# An antibody against a halocyanin domain, side chain by side chain

Let's begin with a glutamate. It sits where a loop meets a strand in our target, an archaeal halocyanin domain protein, and both chains of our antibody Fv reach toward it. Every structure and outcome you'll meet here is a computed prediction, not a measurement.

The target: MDEFPRRRLLSAAGGASVAALAGCLGGGDTDGPTPYDGYLRGANNFEAVADRTDASTVTVAVGANSGLSFAPAAVKISPETTVVWEWTGRGGQHNIVAGDGSFESEYYLKEGSSFSHTFESPGVYKYHCTPHQTQGMLGVIEVVEP

The starting antibody: VH: QVQLQESGPGLVKPSETLSLTCTVSGFSVSKYRWHWVRQAPGKGLEWLGVILTSGRTYYNTPFTSRLTISVDTSKNQFSLKLSSVTAADTAVYYCAREENIGLEHWGQGTLVTVSS VL: EIVLTQSPDFQSVTPKEKVTITCRASQSIEPNLHWYQQKPDQSPKLLIKHASQLESGIPSRFSGSGSGTDFTLTINSLEAEDAATYYCQQNARRQPTFGQGTKLEIK

In silico complex, binder last:
């Protein structure tokens, strides 16, 4: 489960031909194709993985940009970091649902609402906002050993 | 229901090792992040370190060579050892639990005096 | 190291007054700032987490605000039991730090 929000599938100019793998649209930020099996190609705001491996708490905005984004879209943390998702009040109701079922929030609308989860195990945790998934409201928390 | 209680000697001689234990009641010590914080008489709070559920530790930089935090799951306790103490280490020592955001639960604190 | 500077260090206050305490971070900590109250001879108690989230059981006269580097704790109608020392703390990094404290005394 990994994809980059398609809104910018085409951004990688040079790779198109060789790659055929156009995918060489490393729209992701890894050296290979896109990170997270391409999950964030579907995200409407993914540019780079935010490295927060030195933090014990990290904040992700819910309803960023035009209101239909998680910002940052991808965050790298170390084990036992708490992520706090904080609603901006924009974009309508949002929730947070992990693809593997490990965490799920209620729906909130109001600015200042929050949901938090402490990530204990290394891994890649893909998540989305249910009503806005097809509009690219996607996120990833990557937990790596320091 | 969750209770934290610090215990250990109230007096420690200079150059020796300060050794404290925090006994956890009502919850498993293996589940959360456990902190030590101290407060010199009349002074502010000073964070010392944390032990994570994995056993990994992080220590406040000035203490990295002297401080050890460990867990004893069989006694449901975690502990602090601070080597080579001086009078500057005289303080009330608190254990605290980090469940999610911030230090939500604290022990009562125990005064340790470093004196000849 | 992220340094938190509180202001004022000390304030004599009258019951029913509105009291404001500030905490300024040496670099941005987003809203990853928490406030603790310590009454004389007691352990610290978490009041406000994540800049503005009131901890369960804390009276609504307490509120917090701020993001980035500047944060405020407000007590809207001070009560005598609020005489205490207040500390801010950040955990935006693995090494949390505390502010130096603000002591409130009742006149």
């Amino acid at each position: 489960m990994d994809e980059f929000p398609r809104r910018r599938l085409l951004s990688a100019a040079g790779g198109a031909s060789v790659a055929a793998l156009a995918g060489c649209l490393g729209g992701g930020d890894t050296d290979g194709p896109t990170p997270y099996d391409g999950y964030l190609r579907g995200a409407n705001n993914f540019e780079a993985v935010a490295d927060r491996t030195d933090a014990s708490t990290v904040t992700v905005a819910v309803g960023a940009n035009s209101g239909l984004s998680f910002a940052p879209a991808a965050v790298k943390i170390s084990p036992e970091t708490t992520v706090v998702w904080e609603w901006t009040g924009r974009g309508g109701q949002h929730n947070i649902v992990a693809g593997d079922g490990s965490f799920e929030s209620e729906y909130y609308l109001k600015e200042g609402s929050s949901f938090s989860h402490t990530f204990e195990s290394p891994g890649v945790y893909k998540y989305h906002c249910t009503p806005h998934q097809t509009q690219g409201m996607l996120g990833v928390i990557e937990v790596v050993e320091p | 229901q969750v209770q934290l209680q610090e215990s250990g000697p109230g007096l420690v001689k200079p150059s020796e090792t300060l050794s404290l234990t925090c006994t956890v009641s009502g919850f498993s010590v293996s589940k959360y992040r456990w902190h030590w914080v101290r407060q010199a008489p009349g002074k502010g709070l000073e964070w010392l370190g944390v032990i994570l559920t994995s056993g990994r530790t992080y220590y406040n930089t000035p203490f990295t060579s002297r401080l050890t935090i460990s867990v004893d799951t069989s006694k449901n306790q975690f502990s602090l050892k601070l080597s080579s103490v001086t009078a500057a280490d005289t303080a009330v020592y608190y254990c605290a639990r980090e469940e999610n955001i911030g230090l939500e639960h604290w022990g009562q604190g125990t005064l340790v005096t470093v004196s000849s | 190291e992220i340094v938190l500077t509180q202001s004022p260090d000390f304030q004599s206050v009258t019951p029913k007054e509105k009291v404001t305490i500030t905490c300024r971070a040496s670099q941005s900590i987003e809203p990853n700032l928490h406030w603790y109250q310590q009454k004389p001879d007691q352990s610290p108690k978490l009041l406000i987490k994540h800049a503005s989230q009131l901890e369960s059981g804390i009276p609504s006269r307490f509120s917090g605000s701020g993001s980035g580097t500047d944060f405020t704790l407000t007590i809207n109608s001070l009560e005598a039991e609020d005489a205490a020392t207040y500390y801010c703390q950040q955990n935006a990094r693995r090494q949390p730090t505390f502010g130096q404290g603000t002591k409130l005394e009742i006149k």

Antibody residues carry H: or L: for the heavy or light chain and are numbered sequentially along each. Target residues have no prefix, so our glutamate is Glu80. Each trial mutates the running best.

## The light chain along Asp54 to Thr59

Trial 1 is L:P31R/L:R94S, and predicted affinity falls sharply. Beforehand, L:Pro31 rests on Thr59, while L:Arg94 in CDR-L3 lies against Ala55 and Ser56 and hydrogen-bonds along Ser78 to Thr81. Serine is probably too short for that job, but the mutant cannot be placed reliably, so we can't apportion the blame.

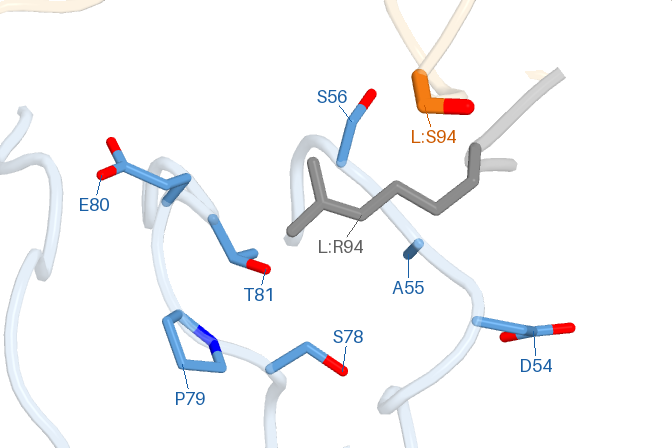
L:R94S near Asp54 to Ser56 and Ser78 to Thr81, with the old side chain gray, the new one orange and target residues blue. Only one of the repeated predictions is pictured each time, with dashes for its possible hydrogen bonds; only those that persist from model to model count as bonds in the text.

Trial 2, L:P31G/L:N91G, is a predicted improvement. L:Gly31 nearly lets go of Thr59, and L:Gly91 gives up a side-chain hydrogen bond to Thr57 while keeping its backbone bonds. Meanwhile, L:Glu30 finds the Thr59 backbone and H:Ile101 meets Thr82. Perhaps the glycines let the loops settle. We carry both forward.

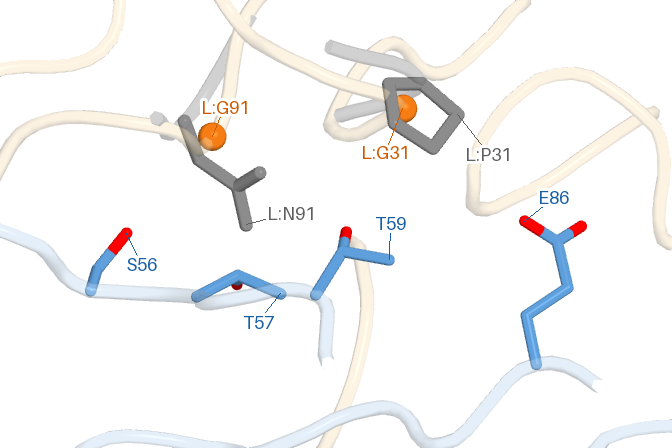
L:N91G and L:P31G beside Ser56, Thr57, Thr59 and Glu86.

## The acidic patch and the Arg52 loop

Trial 3 puts H:R33L/L:A92G into the running best and shifts modelled binding very unfavorably. Leucine cannot make H:Arg33's salt bridge to Glu80, and glycine may loosen CDR-L3, where L:Ala92 only grazes the target. Without a dependable structure, the cause stays open.

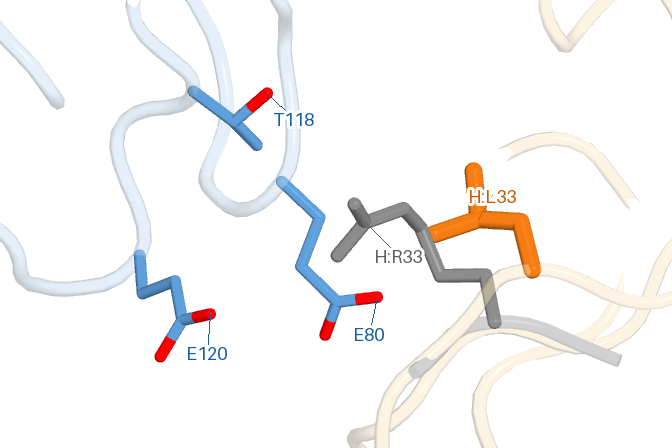
H:R33L with Glu80, Thr118 and Glu120.

With H:T53K/L:A92Y, trial 4, predicted affinity rises. H:Lys53 trades threonine's side-chain hydrogen bond to Glu80 for a salt bridge to Glu120, a natural pairing on this acidic surface. L:Tyr92 lies against Arg52 and bonds through its backbone to Arg52 and Ser56. H:Ser54 also gains a bond to Glu80, while H:Arg33 loses its salt bridge there, so that bridge appears dispensable. Both mutations stay.

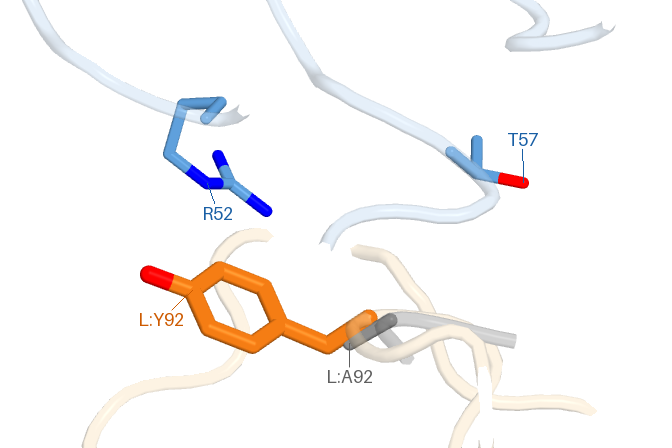
L:A92Y with Arg52 and Thr57.

Trial 5, H:R33K/H:K53F, is a predicted impairment. H:Lys33 picks up the Glu80 backbone, but H:Phe53 can only lean on Glu120, with no charge to pair with it. L:Arg94 also releases Ala55 and Ser78. Those losses may outweigh the new bond.

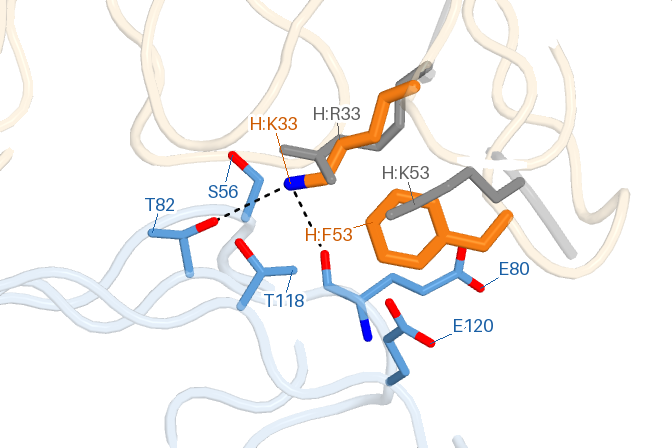
H:K53F and H:R33K around Glu80, Thr82, Thr118 and Glu120.

## The strand face around Thr59 and Val84

Trial 6, L:H50F/L:Y92F, shifts computed binding unfavorably. L:Phe50 still covers Thr59 and Val84 and now reaches Glu86, but lacks histidine's hydrogen bond to Thr59. L:Phe92 loses tyrosine's hold on Arg52 and Ser56. Both rings shed polar groups, which may suit this polar surface poorly.

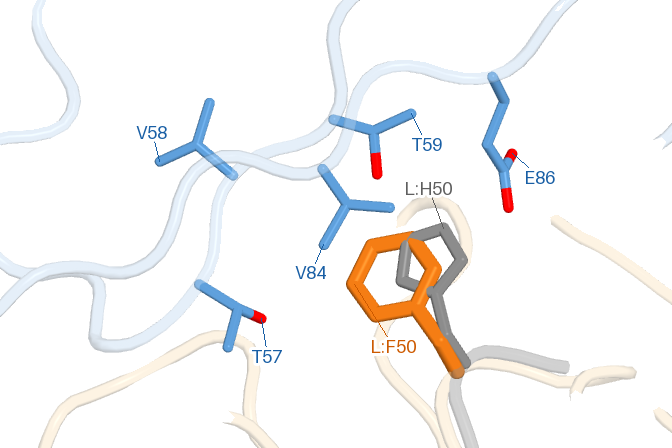
L:H50F with Thr59, Val84 and Glu86.

With H:I101V/L:N32A, trial 7, expected affinity rises. H:Val101 keeps Thr82 and leaves Val84, while L:Ala32 stays against Thr57 without asparagine's hydrogen bond. Elsewhere, L:His50 engages Glu86 and H:Lys53 settles against Glu120, though CDR-L3 loses contacts with Arg52, Asp54 and Ala55. Smaller side chains may let their neighbors fit better. This becomes the running best.

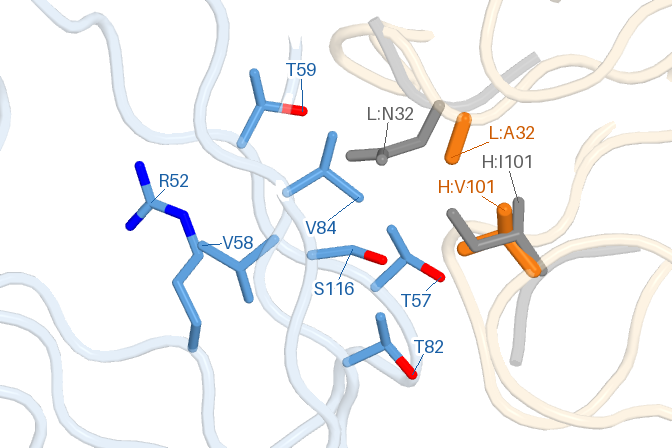
H:I101V and L:N32A among Thr57, Thr59, Thr82 and Val84.

## The CDR3 loops at Ser56 and Pro79 to Thr82

Trial 8, H:G102A/L:R94W, comes out as a predicted impairment. Neither H:Gly102 nor its replacement makes lasting contact with the target. L:Trp94 lies against Ala55, Ser56, Glu80 and Thr81, but arginine's hydrogen bonds to Thr81 and the backbone of Pro79 and Glu80 disappear. Bulk seems an incomplete substitute for them.

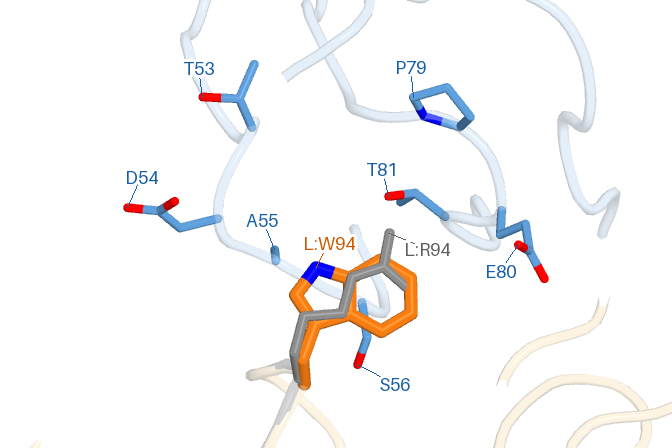
L:R94W with Thr53 to Ser56 and Pro79 to Thr81.

Trial 9, L:G31L/L:G91F, moves modelled binding unfavorably. Locally, little looks amiss: L:Leu31 meets Thr59, and L:Phe91 keeps backbone bonds to Thr57, though not Ser56. But H:Val101 leaves Thr82 and L:His50 leaves Glu86, suggesting that added bulk here disturbs the fit farther away.

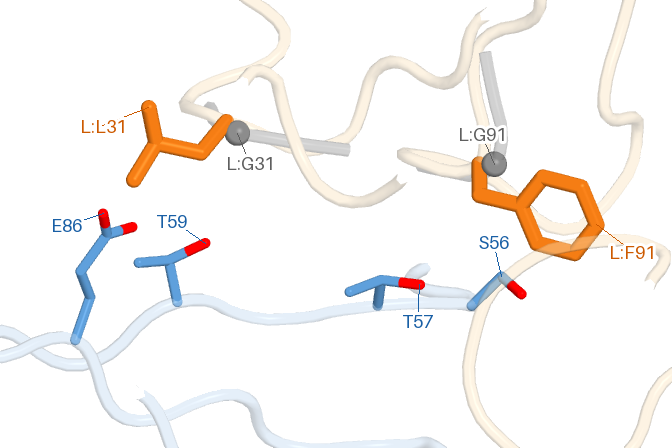
L:G91F and L:G31L beside Ser56, Thr57, Thr59 and Glu86.

With H:N100D/L:Y92P, trial 10, predicted affinity drops steeply. H:Asp100 preserves the bonds to Thr82 and Thr118, although it brings negative charge toward an acidic target. Proline has no backbone NH to donate, and L:Pro92 loses the backbone bond to Ser56. Next door, L:Gly91 loses its bond to Thr57. Either mutation could contribute.

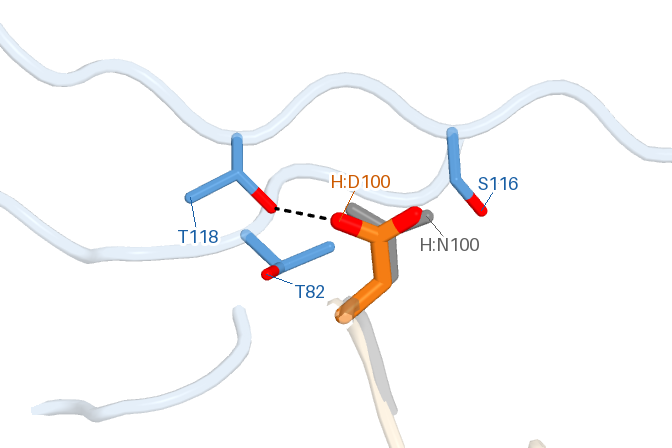
H:N100D with Thr82, Ser116 and Thr118.

Trial 11, H:R56L/L:R94S, is a large predicted impairment. H:Arg56 only brushes Glu145 and Pro146, so leucine forfeits little there. L:Ser94, however, loses all of arginine's hydrogen bonding from Pro79 to Thr81, making it the likelier cause.

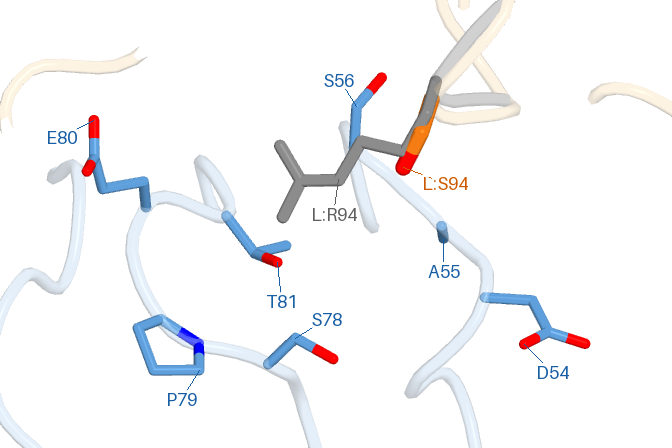
L:R94S with Asp54 to Ser56 and Ser78 to Thr81.

Trial 12 places L:G91R/L:R94N in the running best, and computed binding shifts far for the worse. L:Arg91 adds a hydrogen bond to Ser56, but L:Asn94 no longer reaches Pro79 to Thr81, and H:Val101 slips off Thr82. An arginine elsewhere in the loop apparently doesn't compensate.

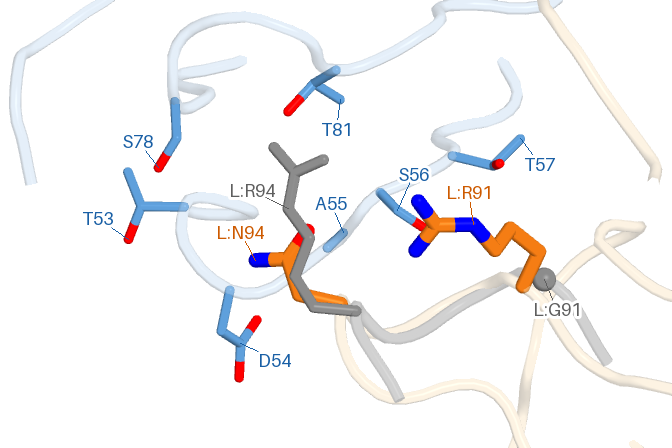
L:R94N and L:G91R with Thr53 to Thr57, Ser78 and Thr81.

With H:R56K/L:R94D, trial 13, expected affinity falls a long way. H:Lys56 stays at the fringe, near Pro146. L:Asp94 merely skims Ser56: it is short and cannot donate hydrogen bonds to backbone carbonyls as arginine can. That probably outweighs gains such as H:Arg33's new bond to Thr82.

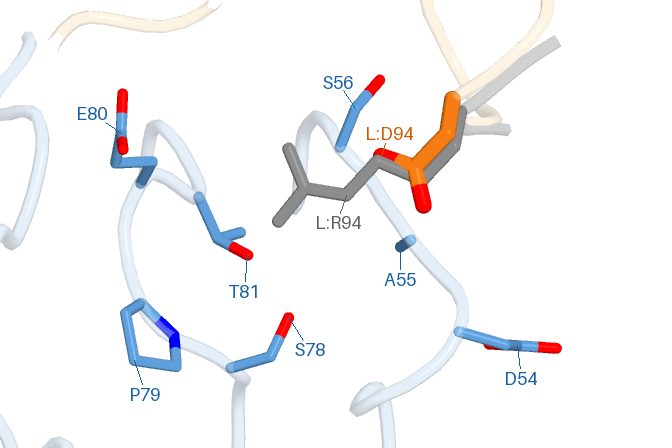
L:R94D near Ser56, Pro79, Glu80 and Thr81.

Trial 14, H:L52F/L:R94G, gives a severe predicted impairment. H:Phe52 rests on Glu80, as leucine does. L:Gly94 has no side chain to offer Pro79 to Thr81, and the antibody sits differently on the target, suggesting that the arginine helps set its orientation.

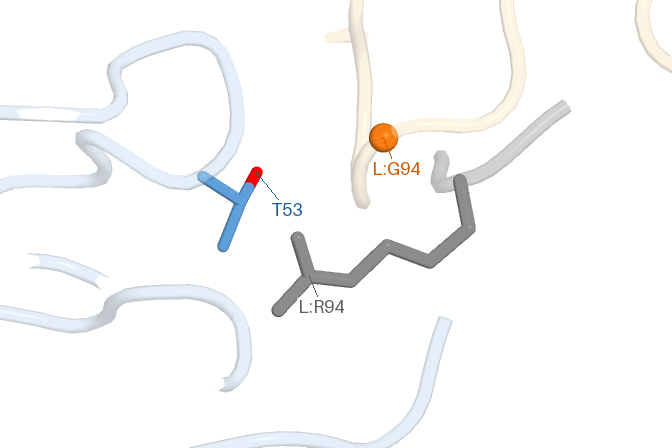
L:R94G near Thr53, with the old binder laid onto the new pose.

## The heavy chain at Glu80, Thr118 and Glu120

Trial 15, H:S54H/H:N100L, leaves modelled binding about where it was. H:His54 keeps serine's bonds to Glu80 and adds packing against Glu80 and Glu120. H:Leu100 retains the backbone bond to Thr82 but loses the bond to Thr118. Gain and loss may cancel, or both may be minor. The running best stands.

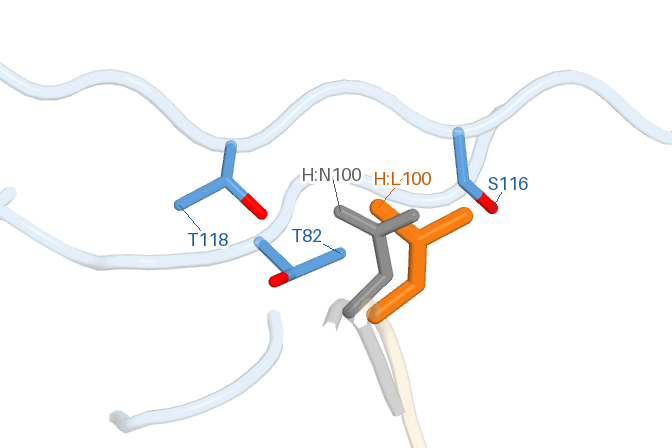
H:N100L with Thr82, Ser116 and Thr118.

With H:K53N/L:R93K, trial 16, predicted affinity holds roughly steady. H:Asn53 replaces the Glu120 salt bridge with a hydrogen bond, while L:Lys93 exchanges a backbone bond to Ser56 for a salt bridge to Asp54. A neutral polar partner may suffice for Glu120, or the new bridge may compensate. Neither mutation is kept.

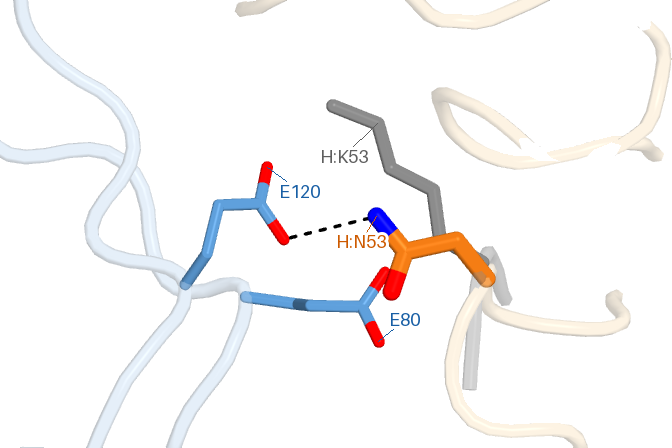
H:K53N with Glu80 and Glu120.

## The whole interface

The overall best is the design from trial 7, carrying H:T53K/H:I101V and L:P31G/L:N32A/L:N91G/L:A92Y. It is predicted to bind far better than the starting antibody.

Its sequence: VH: QVQLQESGPGLVKPSETLSLTCTVSGFSVSKYRWHWVRQAPGKGLEWLGVILKSGRTYYNTPFTSRLTISVDTSKNQFSLKLSSVTAADTAVYYCAREENVGLEHWGQGTLVTVSS VL: EIVLTQSPDFQSVTPKEKVTITCRASQSIEGALHWYQQKPDQSPKLLIKHASQLESGIPSRFSGSGSGTDFTLTINSLEAEDAATYYCQQGYRRQPTFGQGTKLEIK

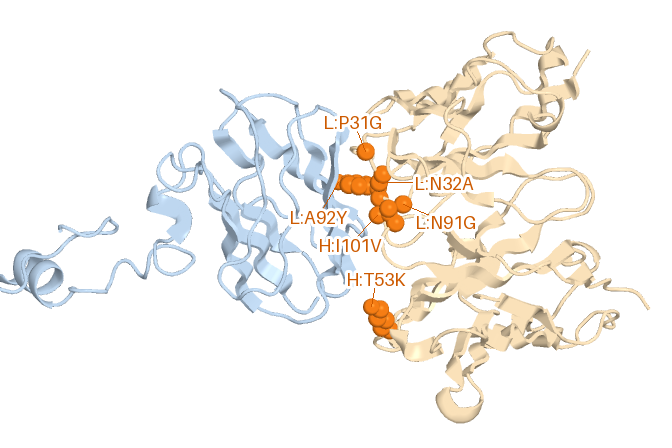
The final complex, with the target pale blue, the binder pale orange and side chains that differ from the start as orange spheres.

So what does this target want? Our mutations come in pairs, so each preference is an inference. Most clearly, the predictions favor L:Arg94, a long hydrogen-bond donor reaching Thr81 and the backbone of Pro79 and Glu80. Every design replacing it fares worse, the one with tryptophan less drastically.

Along Ser56 to Thr59, they favor small residues, L:Gly31, L:Ala32 and L:Gly91, with the CDR-L3 backbone free to hydrogen-bond. They also favor rings bearing polar groups, L:His50 and L:Tyr92, and a compact H:Val101 against Thr82. At Glu80 and Glu120, they favor donors such as H:Lys53 and H:Ser54 beside the packing of H:Leu52, with H:Asn53 and H:His54 tolerated in the pairs tried.

They steer us away from crowding the two light-chain glycine sites, putting proline in place of L:Tyr92, swapping polar contacts for phenylalanine, and probably adding negative charge opposite this acidic surface.